The target is an HPt domain-containing protein from Fodinibius.

Target sequence: MTDLSYLREIAMGDDSIVIEATEAFLENTPATIENIQKYYKDGEWQKLYKQAHKIKPNLKYMGMERAHELILDIEEQANTGKISDDLGDKISEFCSLNKQALKELSDKIEALKA

Starting nanobody, numbered sequentially along its chain: EVQLQASGGGLVQPGGSLRLSCAASGITISIAIMSWYRQAPGKQREVVATINRRGRTRYQDSVEGRFTISRDMAKNTVYLQMNSLKPEDTAVYFCNALLTSSFVEEYWGQGTQVTVSS

Predicted starting complex, target first:
């Protein structure tokens, strides 16, 4: 459910670039997920938007297609303040996908460093 | 605000040379992974050269030996020296900056047209 092939392609075989980008994602995503959940629960739409906007391109680089689809919608709704009844479910799915991805990506980075 | 200004494109005969420039502002290029991409009509954008933060360069097989990516830290500018140009190199060329100091951030310049034709 993660795919580093796009990132490997743009890195042109330089594993250090792939490792750097993936480590940045691993380091910052736990706090970002926490903030997304908090800002949704608190109705802090501007803060929610900023978190979604920041993580959005990373999901593409990690090959997380479904998570990227979800964050586009989360970002759009947060930006307009027009909140759908199922946004909470979408955020729950988004957070679950990212938690699985963190484990997958950690394993992949370990393999690249070996 | 980060801006990447690509320039230096033009019309050239096969075998000719061009030097593309990408002037950056809002970031220091030494902290970014800088790349050149190109997009030929009807094709997907593809990476042709990359230079990492330590200055290590990589090239697409079809341009290796003909293209050279380089940086001028004083001018905060990235270059693509294109030698031995072929009609297949005809494309719009874009520069790209990738920052990894926190989340991955990506910035694109506008394109500069390179046309290789007799």

Every structure and outcome described here is a computed prediction, not a measurement.

The binder's S102, in CDR3, only grazes target A24 and N28. If we introduce S102->R, should we expect the binder to improve?

Prediction: No, expect no meaningful change. R102 forms a backbone hydrogen bond to target N28, but its long side chain appears to add nothing useful. The starting design remains the current lead.

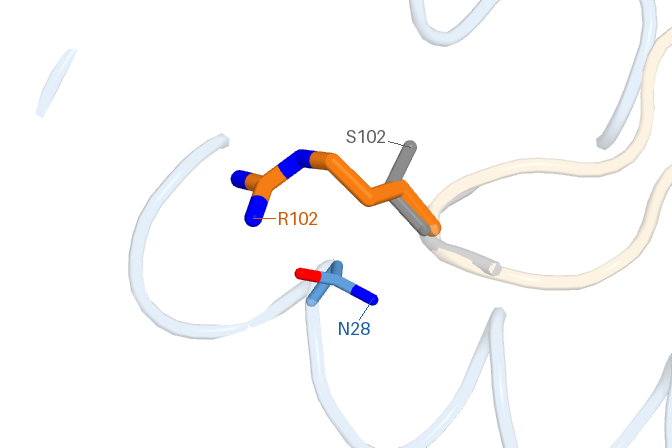
S102->R beside target N28, with the old side chain in gray, the new one in orange and the target in blue. These views use one predicted model apiece and draw its polar contacts as dashes; only those that persist from model to model count as bonds in the text.

The binder's I33, in CDR1, rests against target I17, while F103, in CDR3, lies across target F25, N28, T29, T32, K54, I55 and N58. Is predicted binding gained or reduced with I33->R + F103->L?

Prediction: Reduced. R33 keeps target I17 and adds a salt bridge with D14 and a hydrogen bond to the backbone of A11. L103 keeps all of the phenylalanine's partners except T29. These contacts do not explain the decline, and neither change can be blamed alone.

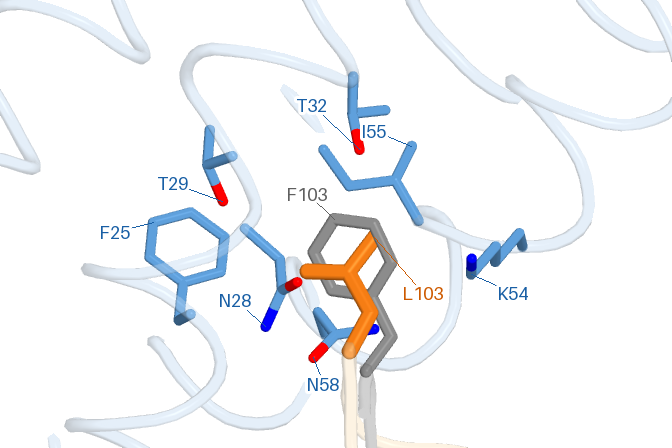
F103->L among target F25, N28, T29, T32, K54, I55 and N58.

In the binder's CDR2, N52 hydrogen-bonds to target D14 and sits against I17. Does predicted binding rise after N52->F?

Prediction: No, it falls sharply, and the binder can no longer be placed reliably on the target. Phenylalanine cannot replace the amide's hydrogen bond, and its bulky nonpolar ring is probably a poor neighbor for the charged D14.

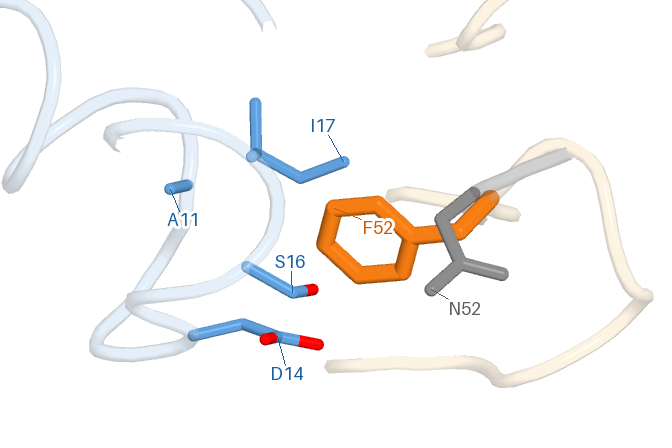
N52->F with target A11, D14, S16 and I17.

The binder's T100, in CDR3, lies against E20 and A21 on a target helix. Does T100->G compromise predicted binding relative to the current lead?

Prediction: Yes, it does, and the arrangement of the complex becomes uncertain. Glycine removes the side chain that meets the helix and may also make the loop too flexible.

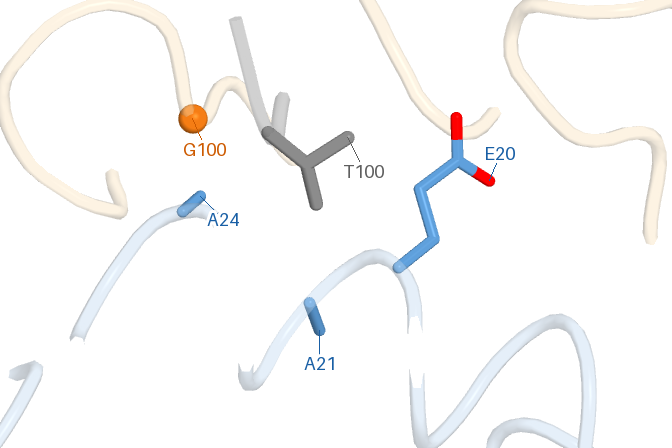
T100->G with target E20, A21 and A24.

The binder's I33 contacts target I17, and its S102 brushes target A24 and N28. If we introduce I33->L + S102->I, should we expect an improvement?

Prediction: No, expect a decline. L33 still meets target I17, and I102 makes a backbone hydrogen bond to N28. The contacts reveal no clear cause, and the cost could come from either change.

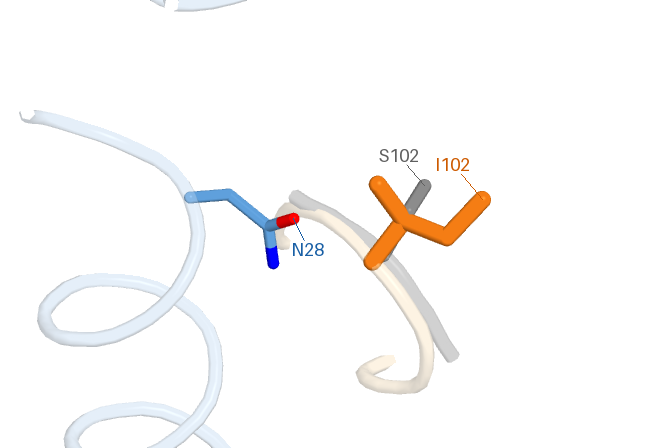
S102->I beside target N28.

The binder's E106, in CDR3, leans on target Y61 and hydrogen-bonds to it, while I33 meets target I17. Is modelled binding gained or reduced with I33->Y + E106->Y?

Prediction: Reduced. The variant has no dependable placement from which to read new contacts. Losing the glutamate's hold on Y61 or crowding the interface with aromatic rings could be responsible, but the two changes are not tested separately.

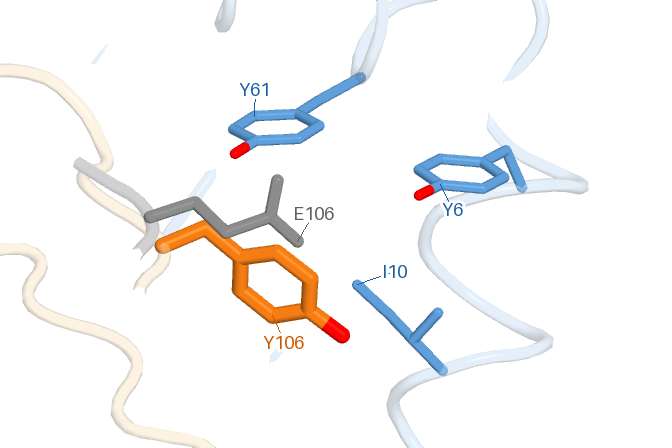
E106->Y with target Y6, I10 and Y61.

The binder's S102 makes only glancing contact with target A24 and N28, whereas its neighbor F103 spans the target surface around F25, N28, I55 and N58. Does predicted binding rise after S102->T + F103->N?

Prediction: No, it falls a long way, and the binder's position becomes unclear. A polar amide may be ill suited to the partly nonpolar patch that the ring covers, although the branched threonine could also disturb the loop.

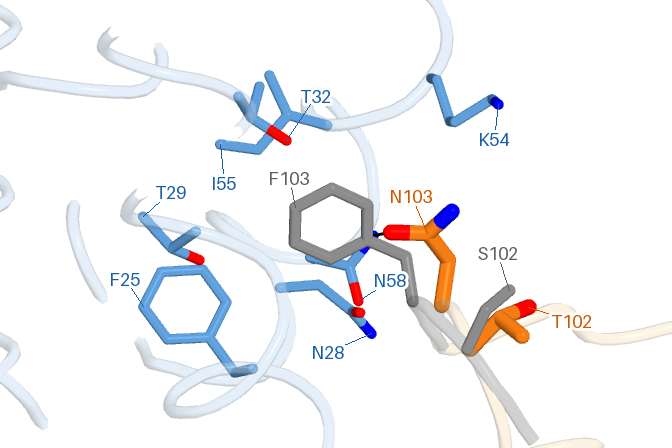
S102->T + F103->N with target F25, N28, T29, T32, K54, I55 and N58.

In the binder's CDR3, V104 nestles against target A21, N58 and Y61 and makes a backbone hydrogen bond to N58. Does V104->W compromise computed binding relative to the current lead?

Prediction: Yes, it compromises it. W104 keeps those contacts, reaches target L7 and M62, and adds a hydrogen bond to N58. Elsewhere, however, the binder loses hydrogen bonds from N52 to target D14 and from R58 to the backbone of target G13, and its L98 leaves target Y61. The large ring probably fits only by shifting the rest of the binder.

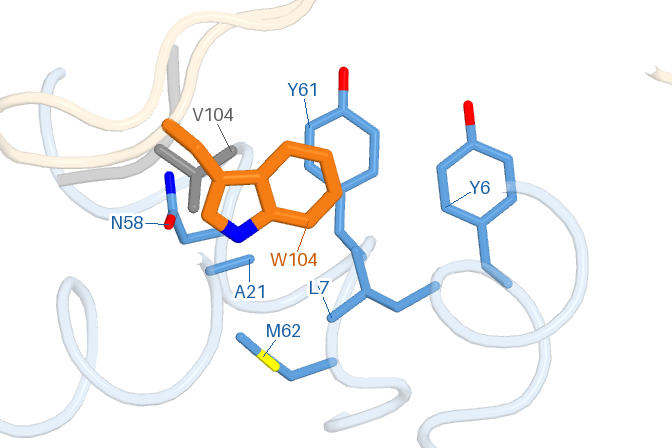
V104->W with target Y6, L7, A21, N58, Y61 and M62.

The binder's R53, in CDR2, forms a salt bridge with target E20. If we introduce R53->H, should we expect the binder to improve?

Prediction: No, expect a decline. H53 scarcely reaches E20, and binder R58 loses its hydrogen bond to the backbone of target G13. Histidine is shorter than arginine and mostly uncharged at neutral pH, so the missing salt bridge is the likely cause.

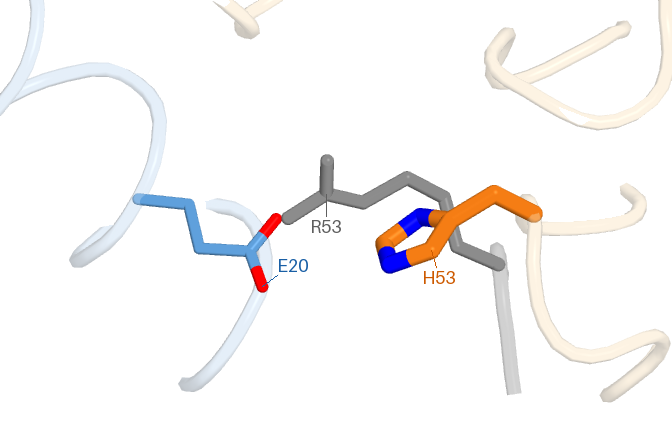
R53->H beside target E20.

The binder's L98, in CDR3, sits against the ring of target Y61. Is predicted binding gained or reduced with L98->M?

Prediction: Gained, by a large margin, and this variant becomes the current lead. M98 itself only skims target I10. Binder S102 gains a backbone hydrogen bond to target N28, while binder R58 loses its bond to target G13. These contacts hardly account for so large a gain, though the flexible, unbranched methionine may let CDR3 settle more comfortably.

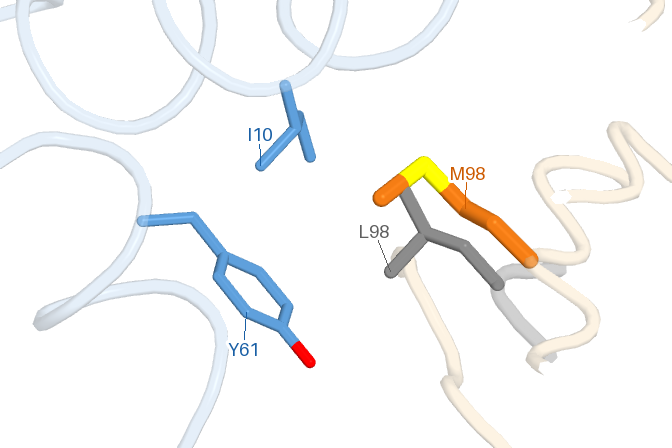
L98->M with target I10 and Y61.

In the current lead, which carries M98, S102 has a backbone hydrogen bond to target N28. Binder V104 has one to target N58 and also contacts A21 and Y61. Does modelled binding rise after S102->R + V104->I?

Prediction: No, it falls. Both backbone bonds survive and I104 adds packing against N58, but R102 comes close to the positively charged target K54, and binder F103 loses contact with target F25 and T29. Charge repulsion is plausible, although this variant cannot separate the two changes.

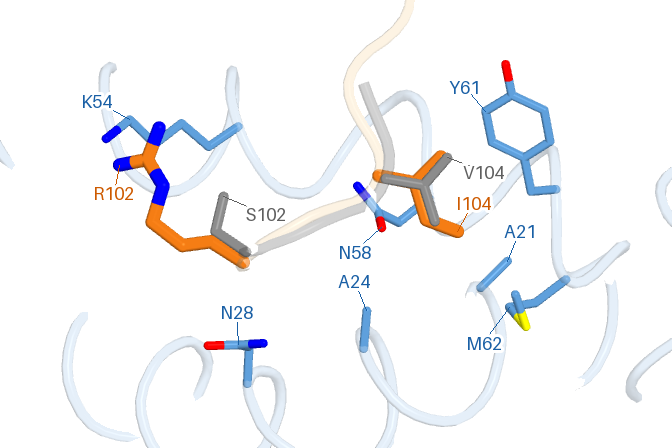
S102->R + V104->I with target A21, A24, N28, K54, N58, Y61 and M62.

The binder's S102 still has its backbone hydrogen bond to target N28. Does S102->R alone compromise predicted binding relative to the current lead?

Prediction: Yes, it does. The bond to N28 disappears, and R102 sits near target K54, where the like charges probably repel. The same change is neutral in the starting design, where this close approach is absent, so its effect seems to depend on how the loop is seated.

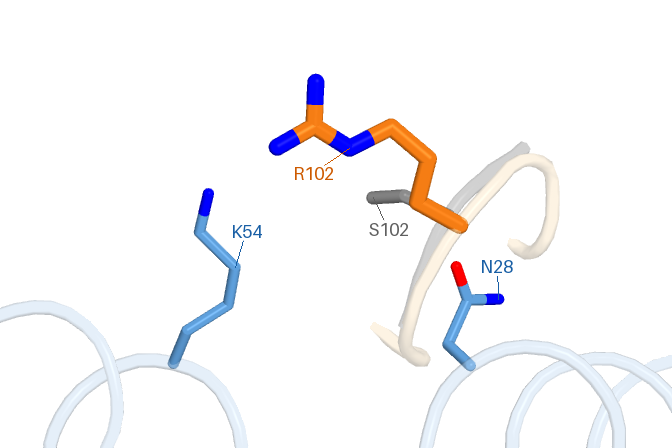
S102->R with target N28 and K54.

The binder's R58, in CDR2, lies along M12 and D14 in a target loop. If we introduce R58->K, should we expect an improvement?

Prediction: No, expect a decline. K58 keeps the positive charge and the same partners, so the local contacts offer no explanation. Binder S102 loses its backbone hydrogen bond to target N28, which may reflect a small shift across the interface.

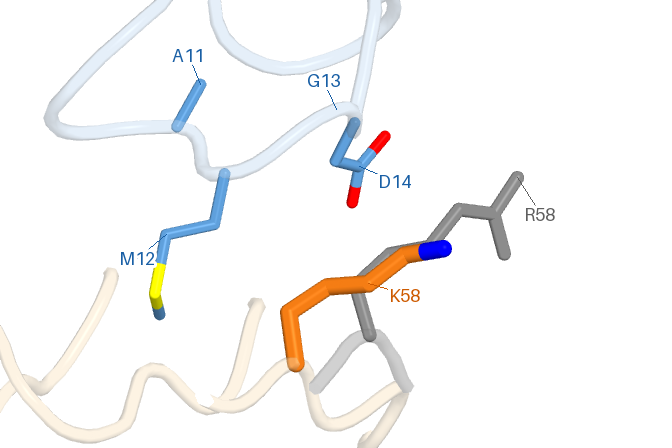
R58->K with target A11, M12, G13 and D14.

The current lead retains R58 against target M12 and D14, and S102 bonded to target N28. Is computed binding gained or reduced with R58->L + S102->H?

Prediction: Greatly reduced. L58 still meets M12 and D14, and H102 hydrogen-bonds to target N28 and touches K54. However, binder T50 loses contact with target M12, and binder N52 loses its hydrogen bond to target D14. A loosened grip of CDR2 on the target loop is a likely reason, though either change could contribute.

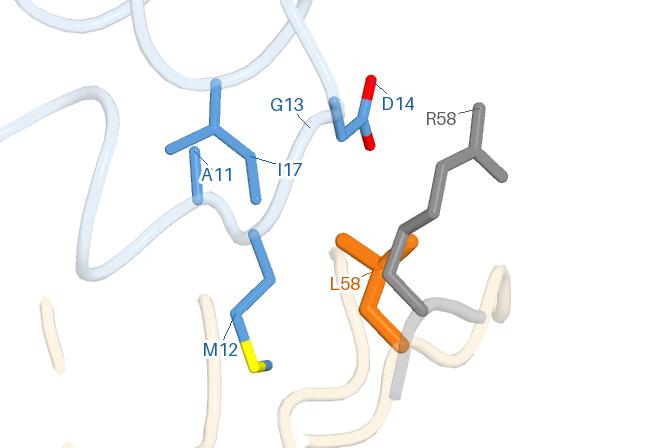
R58->L with target A11, M12, G13, D14 and I17.

The binder's R58 contacts target M12 and D14, and its F103 covers target F25, N28, T29, T32, K54, I55 and N58. Does predicted binding rise after R58->K + F103->G?

Prediction: Yes, it rises, and both changes join M98 in the current lead. K58 keeps the same partners, while G103 only brushes target A24, N28 and N58. The surrounding loop makes new contacts: M98 meets target Y61, T100 reaches target A24, and S102 trades its bond to target N28 for a hydrogen bond to K54. Because R58->K alone is unfavorable in the same background, the gain points to F103->G. Removing the ring may free its neighbors to fit better.

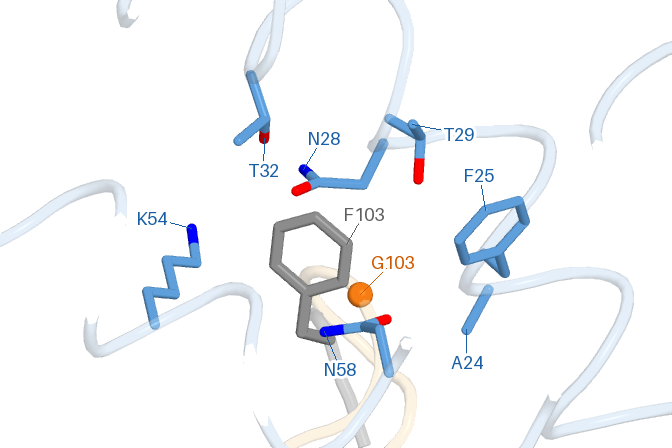
F103->G with target A24, F25, N28, T29, T32, K54 and N58.

Now next to G103, the binder's V104 contacts target A21, N58 and Y61 and keeps its backbone hydrogen bond to N58. Does V104->I compromise modelled binding relative to the current lead?

Prediction: No, it is an improvement, and I104 is carried forward. Its partners and backbone bond are the same as valine's. One extra carbon probably fills the site more snugly without the disruption seen with tryptophan. The earlier decline with S102->R + V104->I is compatible with this, since that variant has a different residue at 103 and an arginine that is unfavorable by itself.

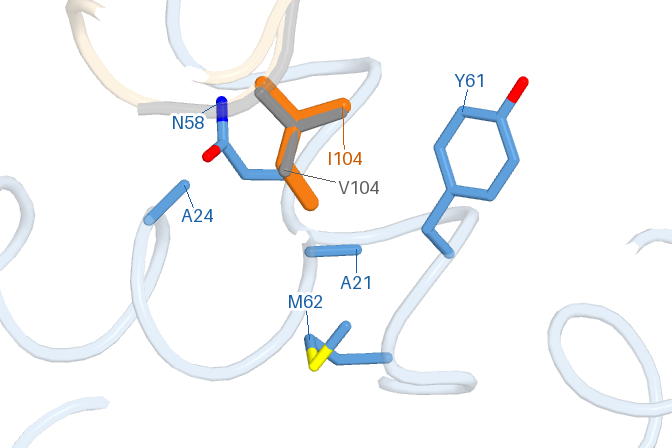
V104->I with target A21, A24, N58, Y61 and M62.

The binder's Y59, in CDR2, has only marginal contact with target M12. If we introduce Y59->F, should we expect the binder to improve?

Prediction: No, expect no meaningful change. F59 is just as peripheral to M12, which suggests that the tyrosine's hydroxyl contributes little. The current lead keeps Y59.

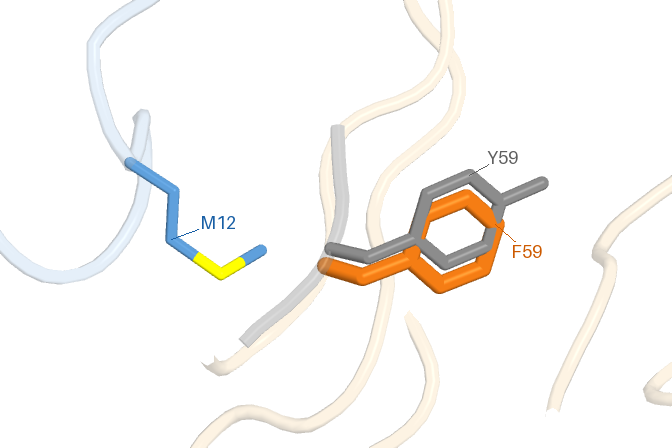
Y59->F beside target M12.

The best design overall carries L98->M + R58->K + F103->G + V104->I. It is predicted to bind far better than the starting nanobody, and its interface is modelled with confidence.

Final sequence: EVQLQASGGGLVQPGGSLRLSCAASGITISIAIMSWYRQAPGKQREVVATINRRGRTKYQDSVEGRFTISRDMAKNTVYLQMNSLKPEDTAVYFCNAMLTSSGIEEYWGQGTQVTVSS

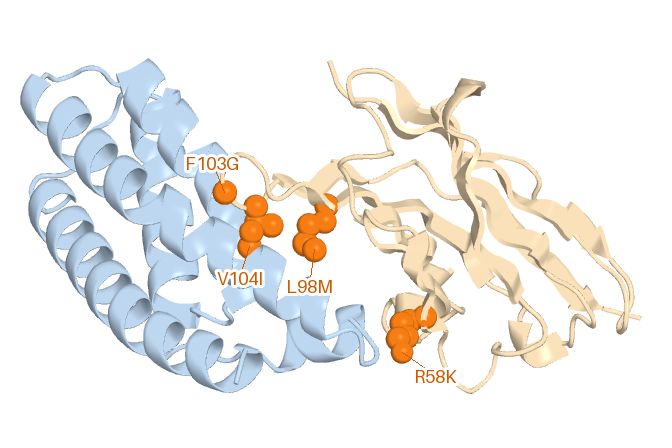
The whole final complex, with the target in pale blue, the binder in pale orange and the side chains that differ from the start as orange spheres.

Against this target, the predictions favor a binder whose CDR2 offers polar partners to the acidic residues: a small hydrogen-bonding N52 for target D14 and S16, and a long, positive R53 for target E20. Around them, binder I33 covers target I17, framework V47 meets target M12, and T50 hydrogen-bonds to the backbone of target I10. Binder position 58 lies along target M12 and D14, where lysine is accepted alongside G103 but is no improvement by itself.

In CDR3, the predictions favor moderate nonpolar side chains near target Y61, namely a flexible M98 and a snug I104, with glycine at 103. The best design also keeps T100 against target E20 and A24, a small, uncharged S102 bonded to target K54, and an acidic E106 that pairs with target K60 and hydrogen-bonds to Y61.

The predictions argue against bulky aromatic rings at binder positions 52 and 104, giving up the salt bridge at 53, removing the side chain at 100, and placing a positive charge at 102 close to target K54. They appear to reward the fit of the whole interface more than the reach of any one side chain.